The target is a SnoaL-like domain-containing protein from Eurotiomycetes.

Target sequence: MSSRDAVIEALERRLKILEDKDALWTLMNRYCYTCDNYMFQEFANFFTEDATLNFEEWGELKGREAILKATEVEGAFQGLQHSMTNIAFHVDGSDAASATGYLNFYATPDRSKPEIHYGFGGPYSFTYRRTQDGWKVTSQRLRKHWAQGEDTKGLFTAKK

Starting binder: SRIERVRAELEEGEAQAPARGVPPQTIREAAQIVRAWLRVLEENEDDEDDEERQYAYRLIRRALRILAGES

Predicted structure:
Amino acid sequence: MSSRDAVIEALERRLKILEDKDALWTLMNRYCYTCDNYMFQEFANFFTEDATLNFEEWGELKGREAILKATEVEGAFQGLQHSMTNIAFHVDGSDAASATGYLNFYATPDRSKPEIHYGFGGPYSFTYRRTQDGWKVTSQRLRKHWAQGEDTKGLFTAKK
Amino acid sequence: SRIERVRAELEEGEAQAPARGVPPQTIREAAQIVRAWLRVLEENEDDEDDEERQYAYRLIRRALRILAGES
């Protein structure tokens, strides 16, 4: 039985970390895309069944079903846009990972009046777990550092 | 040779990866990994049926898949 030398093992570890970062990058892009396109069940499936989502006004949502139910109300808006910037992944080859970044979010109730919208953003953080179905979000925390416009539907400023 | 074919695949993958949406830092890291594996293969003149040699080619294929935008 042949054994691998230290160089081969180091390159394998680098490749695994790169593959994991790429998969998490794809996950976060799909996370934003699915929510913005009203694919709420697909969005919820990026979370583990026991995942948590913390948003200041909403408090802590526990479980995939609570996350889905809270997110589905965003379907009342004719325009949604989640953008994340300055994303930093922490990946070490294990089955756990994390990320930090910033959210910029806008919701437009009526696209014929695009100047009337609500926007907010701030620091975003995520934890992830590798599952048999790929990487999934285990927790998400968002703090609101800024907001603009009026939340005319009250969906983002009312306590949950 | 197989090494020469892998180098050609790497060069093409690097050139096309930006149009496939692969971030620049990902392109650089994937290419560095392939080049490091190729150096290992060049320094070891085992036959093509060697198990560690075949394993290295499998890892190279995984890195080239990243350059191809496959996920």

Every structure and outcome here comes from computation, and none is measured.

## Candidate 1

What happens on swapping the binder's alanine 30 to tryptophan? Ala30, in helix 2, grazes target Leu18. The candidate is far inferior by the score to the starting design, which remains the reference. No reliable pose emerges, perhaps because the large ring lacks room.

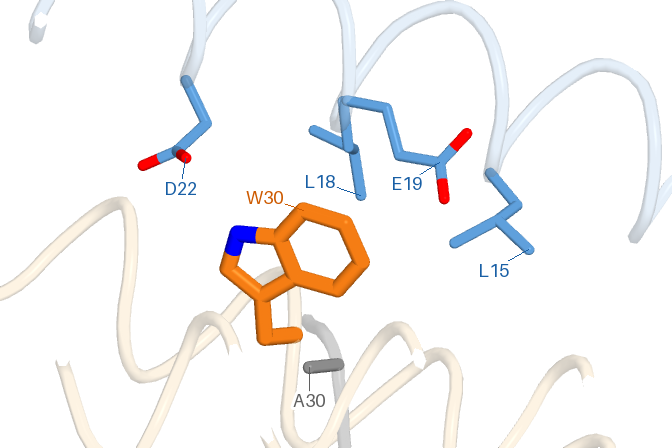
Alanine 30 to tryptophan near target Leu15, Leu18, Glu19 and Asp22, with the old side chain gray, the new orange and target residues blue. Throughout, dashed lines are the polar contacts of just the one model drawn; the text follows the consensus of the predictions, so the two can differ.

## Candidate 2

What about tryptophan 37 to lysine, valine 40 to serine and glutamate 51 to glutamine? Trp37 rests on target Ile8 and Leu11, Val40 brushes target Val7, and Glu51 has no lasting contact. The trio is predicted to destabilize the complex severely, leaving its arrangement uncertain. Polar replacements probably cover this hydrophobic patch poorly.

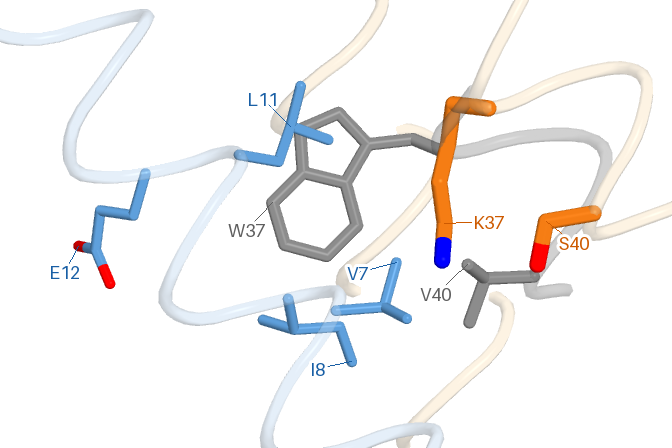
Tryptophan 37 to lysine and valine 40 to serine, near target Val7, Ile8, Leu11 and Glu12.

## Candidate 3

How does glutamate 51 to asparagine fare? Glu51, in helix 3, has no steady target partner. The score is essentially unchanged, and the reference stays. Asn51 finds no partner either, which likely explains the indifference.

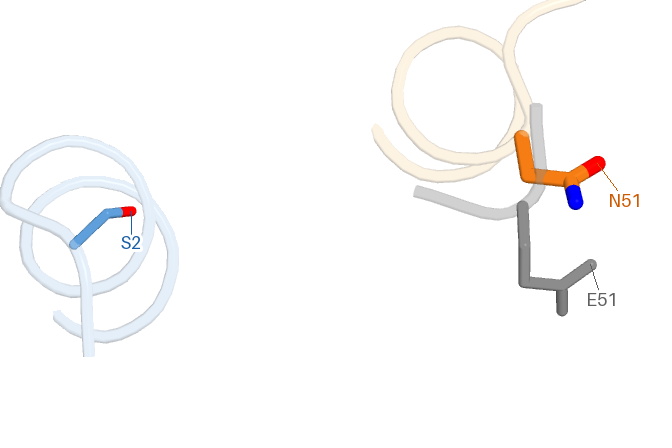
Glutamate 51 to asparagine near target Ser2.

## Candidate 4

What follows from glutamate 12 to arginine, isoleucine 33 to leucine and tyrosine 55 to arginine? The binder's Glu12, in helix 1, makes no steady contact. Ile33 lies against target Arg14 and Leu15, and Tyr55 hydrogen-bonds to target Glu12.

This candidate outperforms in silico and becomes the reference. Leu33 adds target Leu11 to its partners, Arg55 meets target Ile8 and forms a salt bridge with target Glu12, and Arg12 stays uninvolved. Wider hydrophobic coverage and charge pairing may outweigh the loss of two polar links to target Arg14, though no swap is tested separately.

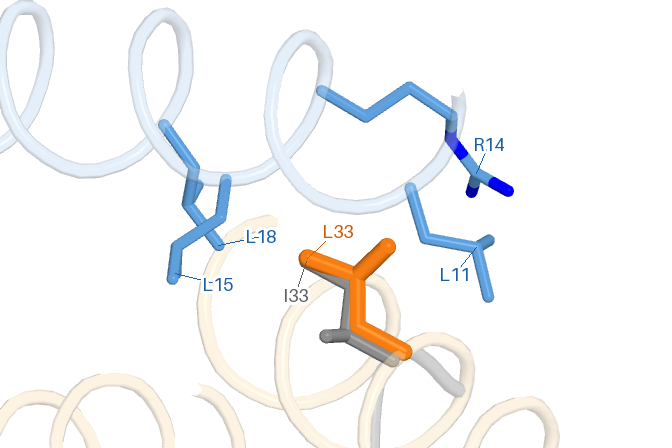
Isoleucine 33 to leucine near target Leu11, Arg14, Leu15 and Leu18.

## Candidate 5

What comes of alanine 30 to glutamate with alanine 63 to glutamine? These alanines lightly touch target Leu18 and Leu15, respectively. The pair is predicted to diminish binding sharply and yields no dependable pose. Longer polar chains may fit badly against the leucines.

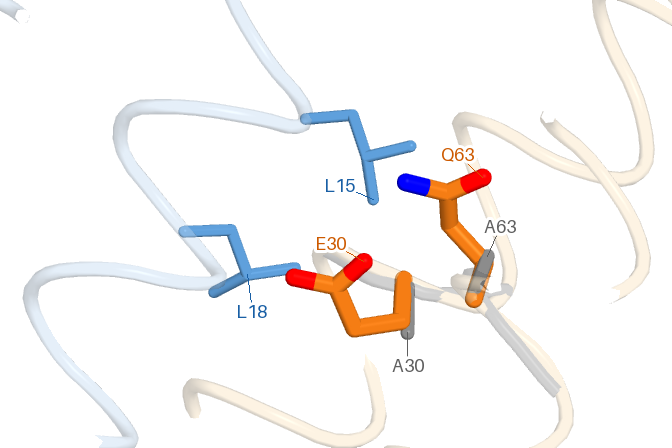
Alanine 30 to glutamate and alanine 63 to glutamine, overlaid on the reference pose near target Leu15 and Leu18.

## Candidate 6

How do glutamine 32 to isoleucine and leucine 59 to arginine compare? Gln32 skims target Arg14, while Leu59 sits against target Glu12 and Leu15. The candidate underperforms badly in silico, without a trustworthy pose. Placing a charge beside target Leu15 is a plausible cause, but Ile32 may contribute.

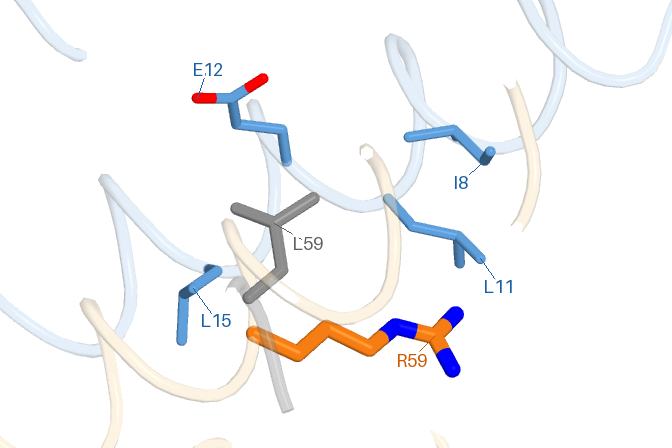
Leucine 59 to arginine, overlaid on the reference pose near target Ile8, Leu11, Glu12 and Leu15.

## Candidate 7

What does glutamate 52 to aspartate do? Glu52 forms a salt bridge with target Arg4 and lies against the like-charged target Asp5. Predicted binding holds level, so the reference stands. Asp52 touches target Ile8 and keeps both charge relationships, apparently making the shorter chain an even trade.

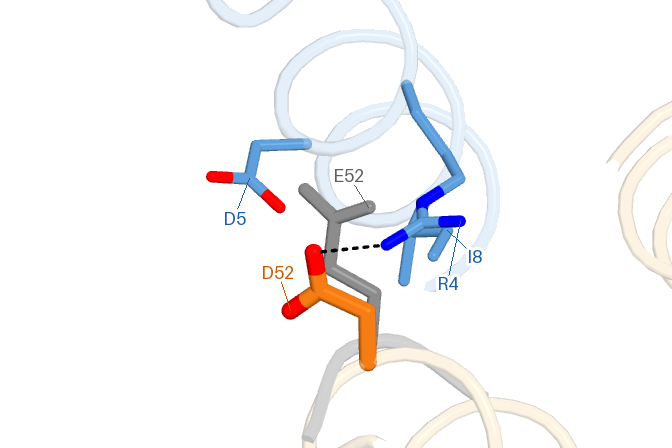
Glutamate 52 to aspartate near target Arg4, Asp5 and Ile8.

## Candidate 8

What about alanine 30 to aspartate alone? Ala30 just reaches target Leu18. The swap is expected to hurt greatly, and no pose is well defined. With tryptophan also faring badly, and glutamate in combination, this site seems to need a small, uncharged residue.

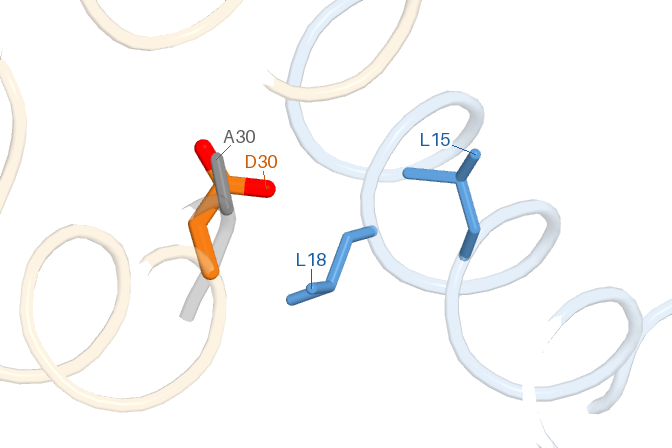
Alanine 30 to aspartate near target Leu15 and Leu18.

## Candidate 9

How do leucine 33 to methionine, arginine 53 to serine and leucine 59 to phenylalanine perform? Leu33 contacts target Leu11, Arg14 and Leu15; Arg53 grazes target Arg4; Leu59 meets target Glu12 and Leu15.

The candidate is inferior by the score. Met33 trades target Leu11 for Leu18, while Ser53 and Phe59 keep their predecessors' partners. The binder's Arg62 loses a salt bridge to target Glu12, suggesting that altered hydrophobic shapes disturb nearby pairing.

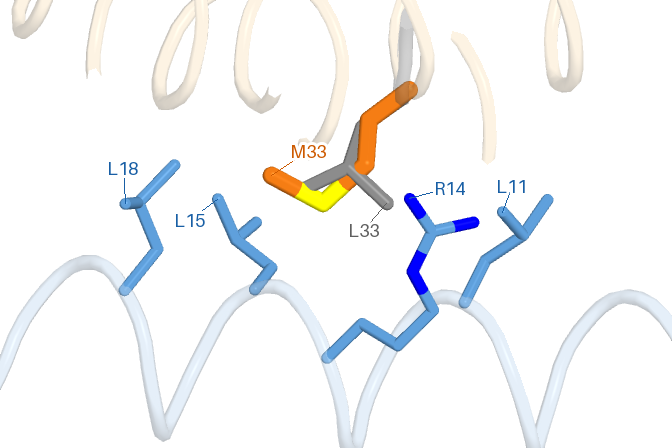
Leucine 33 to methionine near target Leu11, Arg14, Leu15 and Leu18.

## Candidate 10

What results from asparagine 44 to glutamate and alanine 56 to valine? Asn44, in a loop, hardly reaches target Arg4, and Ala56 brushes target Ile8.

Together they are predicted to stabilize the complex, giving a new reference. Glu44 forms a salt bridge with target Arg4, while the binder's Asp50 loses its own. Val56 settles against target Ile8. Either the new charge pair or the fuller hydrophobic contact could explain the gain.

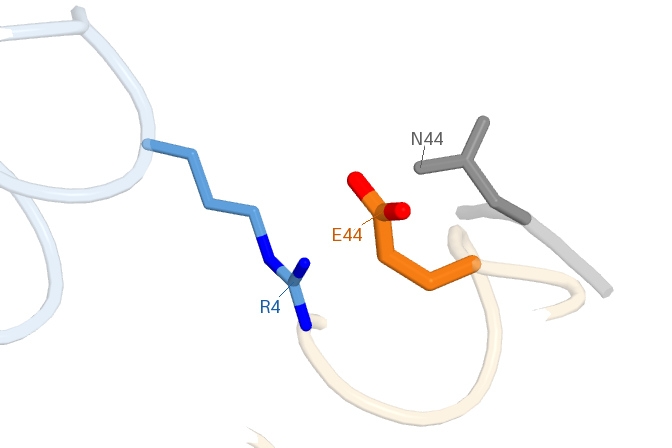
Asparagine 44 to glutamate near target Arg4.

## Candidate 11

What is the effect of tryptophan 37 to leucine? Trp37 now spans target Leu11, Glu12 and Leu15. The swap is predicted to boost binding and joins the reference. Leu37 touches only target Leu11, but the binder's Arg55 regains target Ile8 and Leu59 gains contact with target Leu15. A smaller hydrophobic residue may let its neighbors seat more closely.

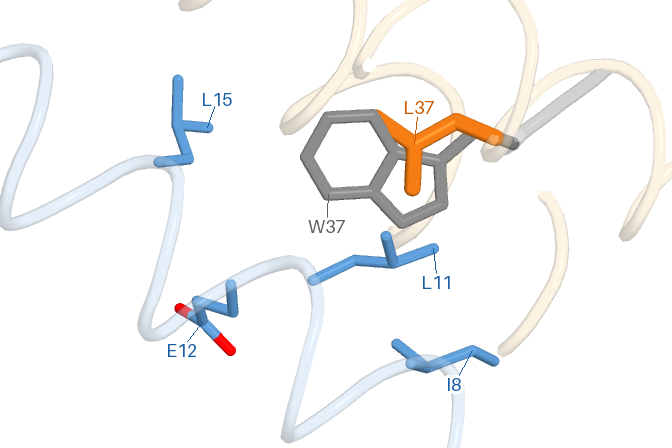
Tryptophan 37 to leucine near target Ile8, Leu11, Glu12 and Leu15.

## Candidate 12

Does isoleucine 66 to valine matter? Ile66 rests on target Leu18 and Glu19. The candidate roughly ties in silico and is not adopted. Val66 keeps both partners and adds target Asp22, so either branched side chain seems adequate.

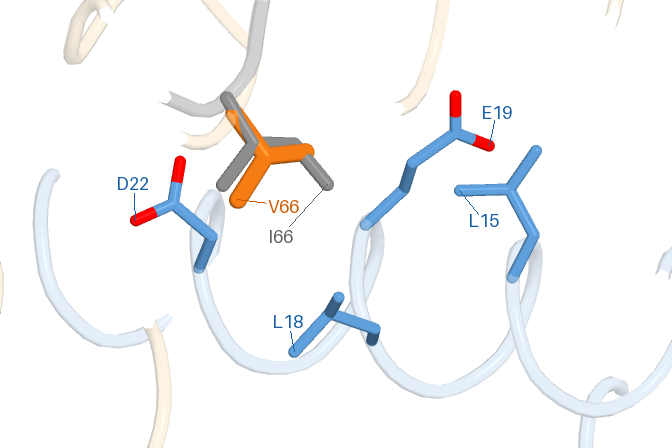
Isoleucine 66 to valine near target Leu15, Leu18, Glu19 and Asp22.

## Candidate 13

What happens with leucine 33 to aspartate and glutamate 52 to arginine? Leu33 covers target Leu11, Arg14 and Leu15. Glu52 touches target Ile8 and pairs with target Arg4, close to Asp5.

The combination is expected to hurt. Asp33 forms a salt bridge with target Arg14 but abandons the leucines. Arg52 pairs with target Asp5 yet sits near target Arg4, which loses its bridge to the binder's Glu44. The new bridges probably cannot repay those losses.

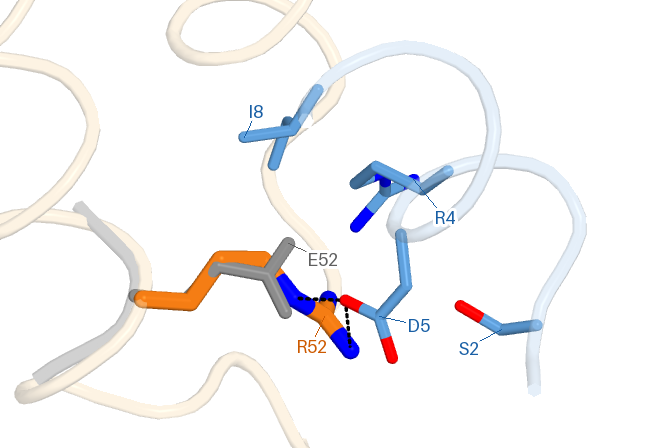
Glutamate 52 to arginine near target Ser2, Arg4, Asp5 and Ile8.

## Candidate 14

How do threonine 26 to glutamine, glutamate 52 to tyrosine and arginine 62 to lysine fare? Thr26 skims target Leu18 and Asp22. Glu52 pairs with target Arg4, and Arg62 with target Glu12 and Glu19.

This candidate underperforms in silico. Gln26 reaches target Leu18 and Lys21, but Tyr52 and Lys62 make none of those salt bridges. Their loss may be responsible, despite new bridges elsewhere.

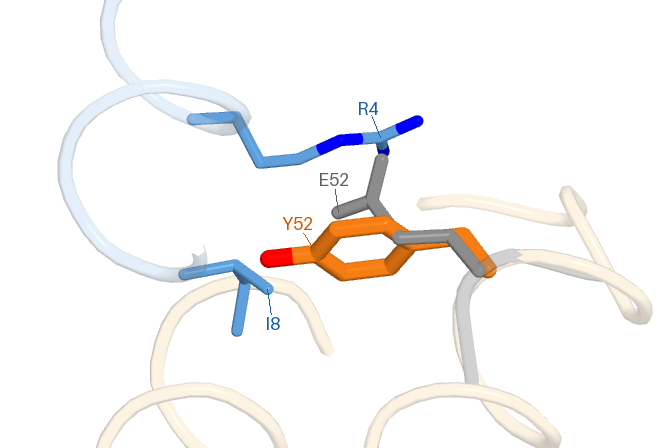
Glutamate 52 to tyrosine near target Arg4 and Ile8, with the old binder laid onto the new pose.

## Candidate 15

What about glutamate 52 to glutamine? Glu52 lies between attraction to target Arg4 and repulsion from target Asp5. Predicted binding is about equal, and the reference stays. Gln52 hydrogen-bonds to both, so relief of repulsion may offset the lost salt bridge.

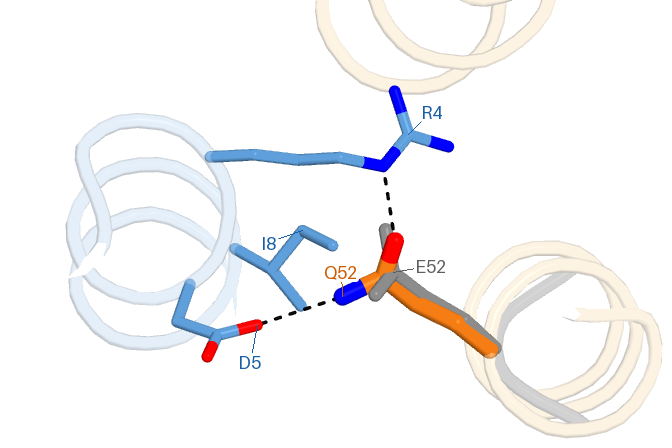
Glutamate 52 to glutamine near target Arg4, Asp5 and Ile8.

## Candidate 16

What follows from leucine 37 to phenylalanine, arginine 53 to glutamate and serine 71 to lysine? Leu37 touches target Leu11, Arg53 sits near the like-charged target Arg4, and the terminal Ser71 hydrogen-bonds to target Asp22.

The score barely moves, leaving the reference in place. Phe37 keeps target Leu11, Glu53 has no steady partner, and Lys71 shifts to target Thr26. Small gains and losses may cancel.

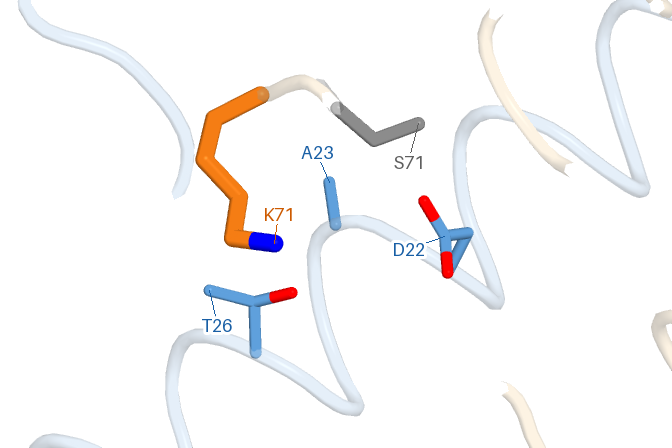
Serine 71 to lysine near target Asp22, Ala23 and Thr26.

## Candidate 17

How do alanine 36 to lysine, leucine 37 to isoleucine and valine 40 to leucine compare? Ala36 and Leu37 rest on target Leu11, and Val40 on target Arg4 and Ile8.

The set is predicted to diminish binding. Lys36 brings positive charge near target Arg14, Ile37 scarcely reaches target Leu11, and Leu40 leaves target Ile8 for Val7, adding a backbone hydrogen bond with Arg4. Repulsion and looser packing could both contribute.

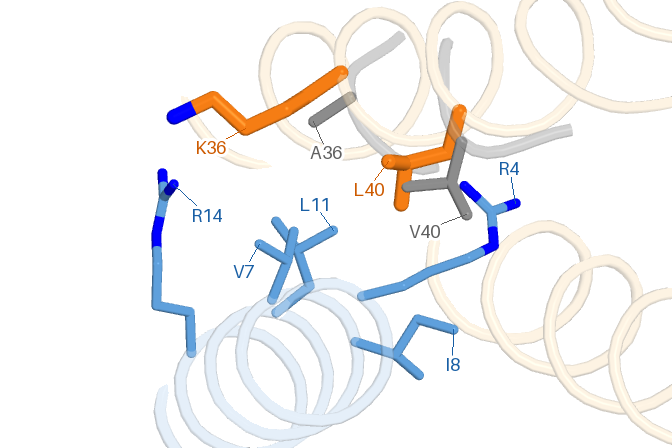
Valine 40 to leucine and alanine 36 to lysine, near target Arg4, Val7, Ile8, Leu11 and Arg14.

## What the predictions favor

Candidate 11 is the best overall, far superior to the start by the score and with a confidently modelled interface. It carries the swaps from candidates 4, 10 and 11.

Final binder: SRIERVRAELERGEAQAPARGVPPQTIREAAQLVRALLRVLEEEEDDEDDEERQRVYRLIRRALRILAGES

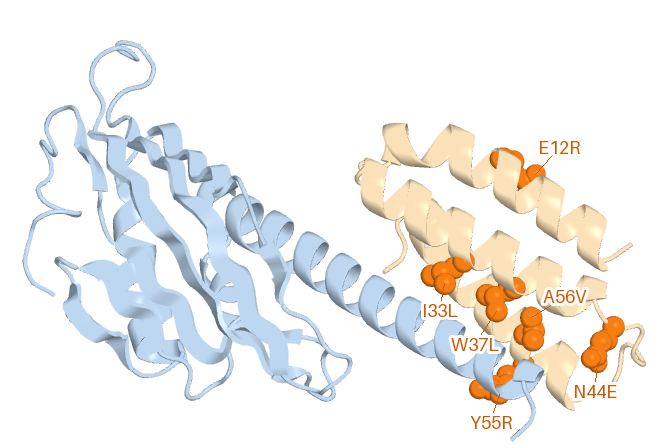
The final complex, with the target pale blue, the binder pale orange and side chains that differ from the start as orange spheres.

The predictions favor covering the target's helical stripe of Ile8, Leu11, Leu15 and Leu18 with modest hydrophobic side chains: leucine at binder positions 33, 37 and 59, valine at 40 and 56, and isoleucine or valine at 66. Around it they favor complementary charges, with binder Glu44 facing target Arg4, and binder Arg55 and Arg62 facing target Glu12 and Glu19. Position 52 accepts glutamate, aspartate or glutamine.

They argue against bulk or charge at binder position 30. Less certainly, since these swaps come in groups, they discourage charges at hydrophobic positions 33, 37 and 59, enlarging Ala36 or Ala63, and adding positive residues beside target Arg4 or Arg14.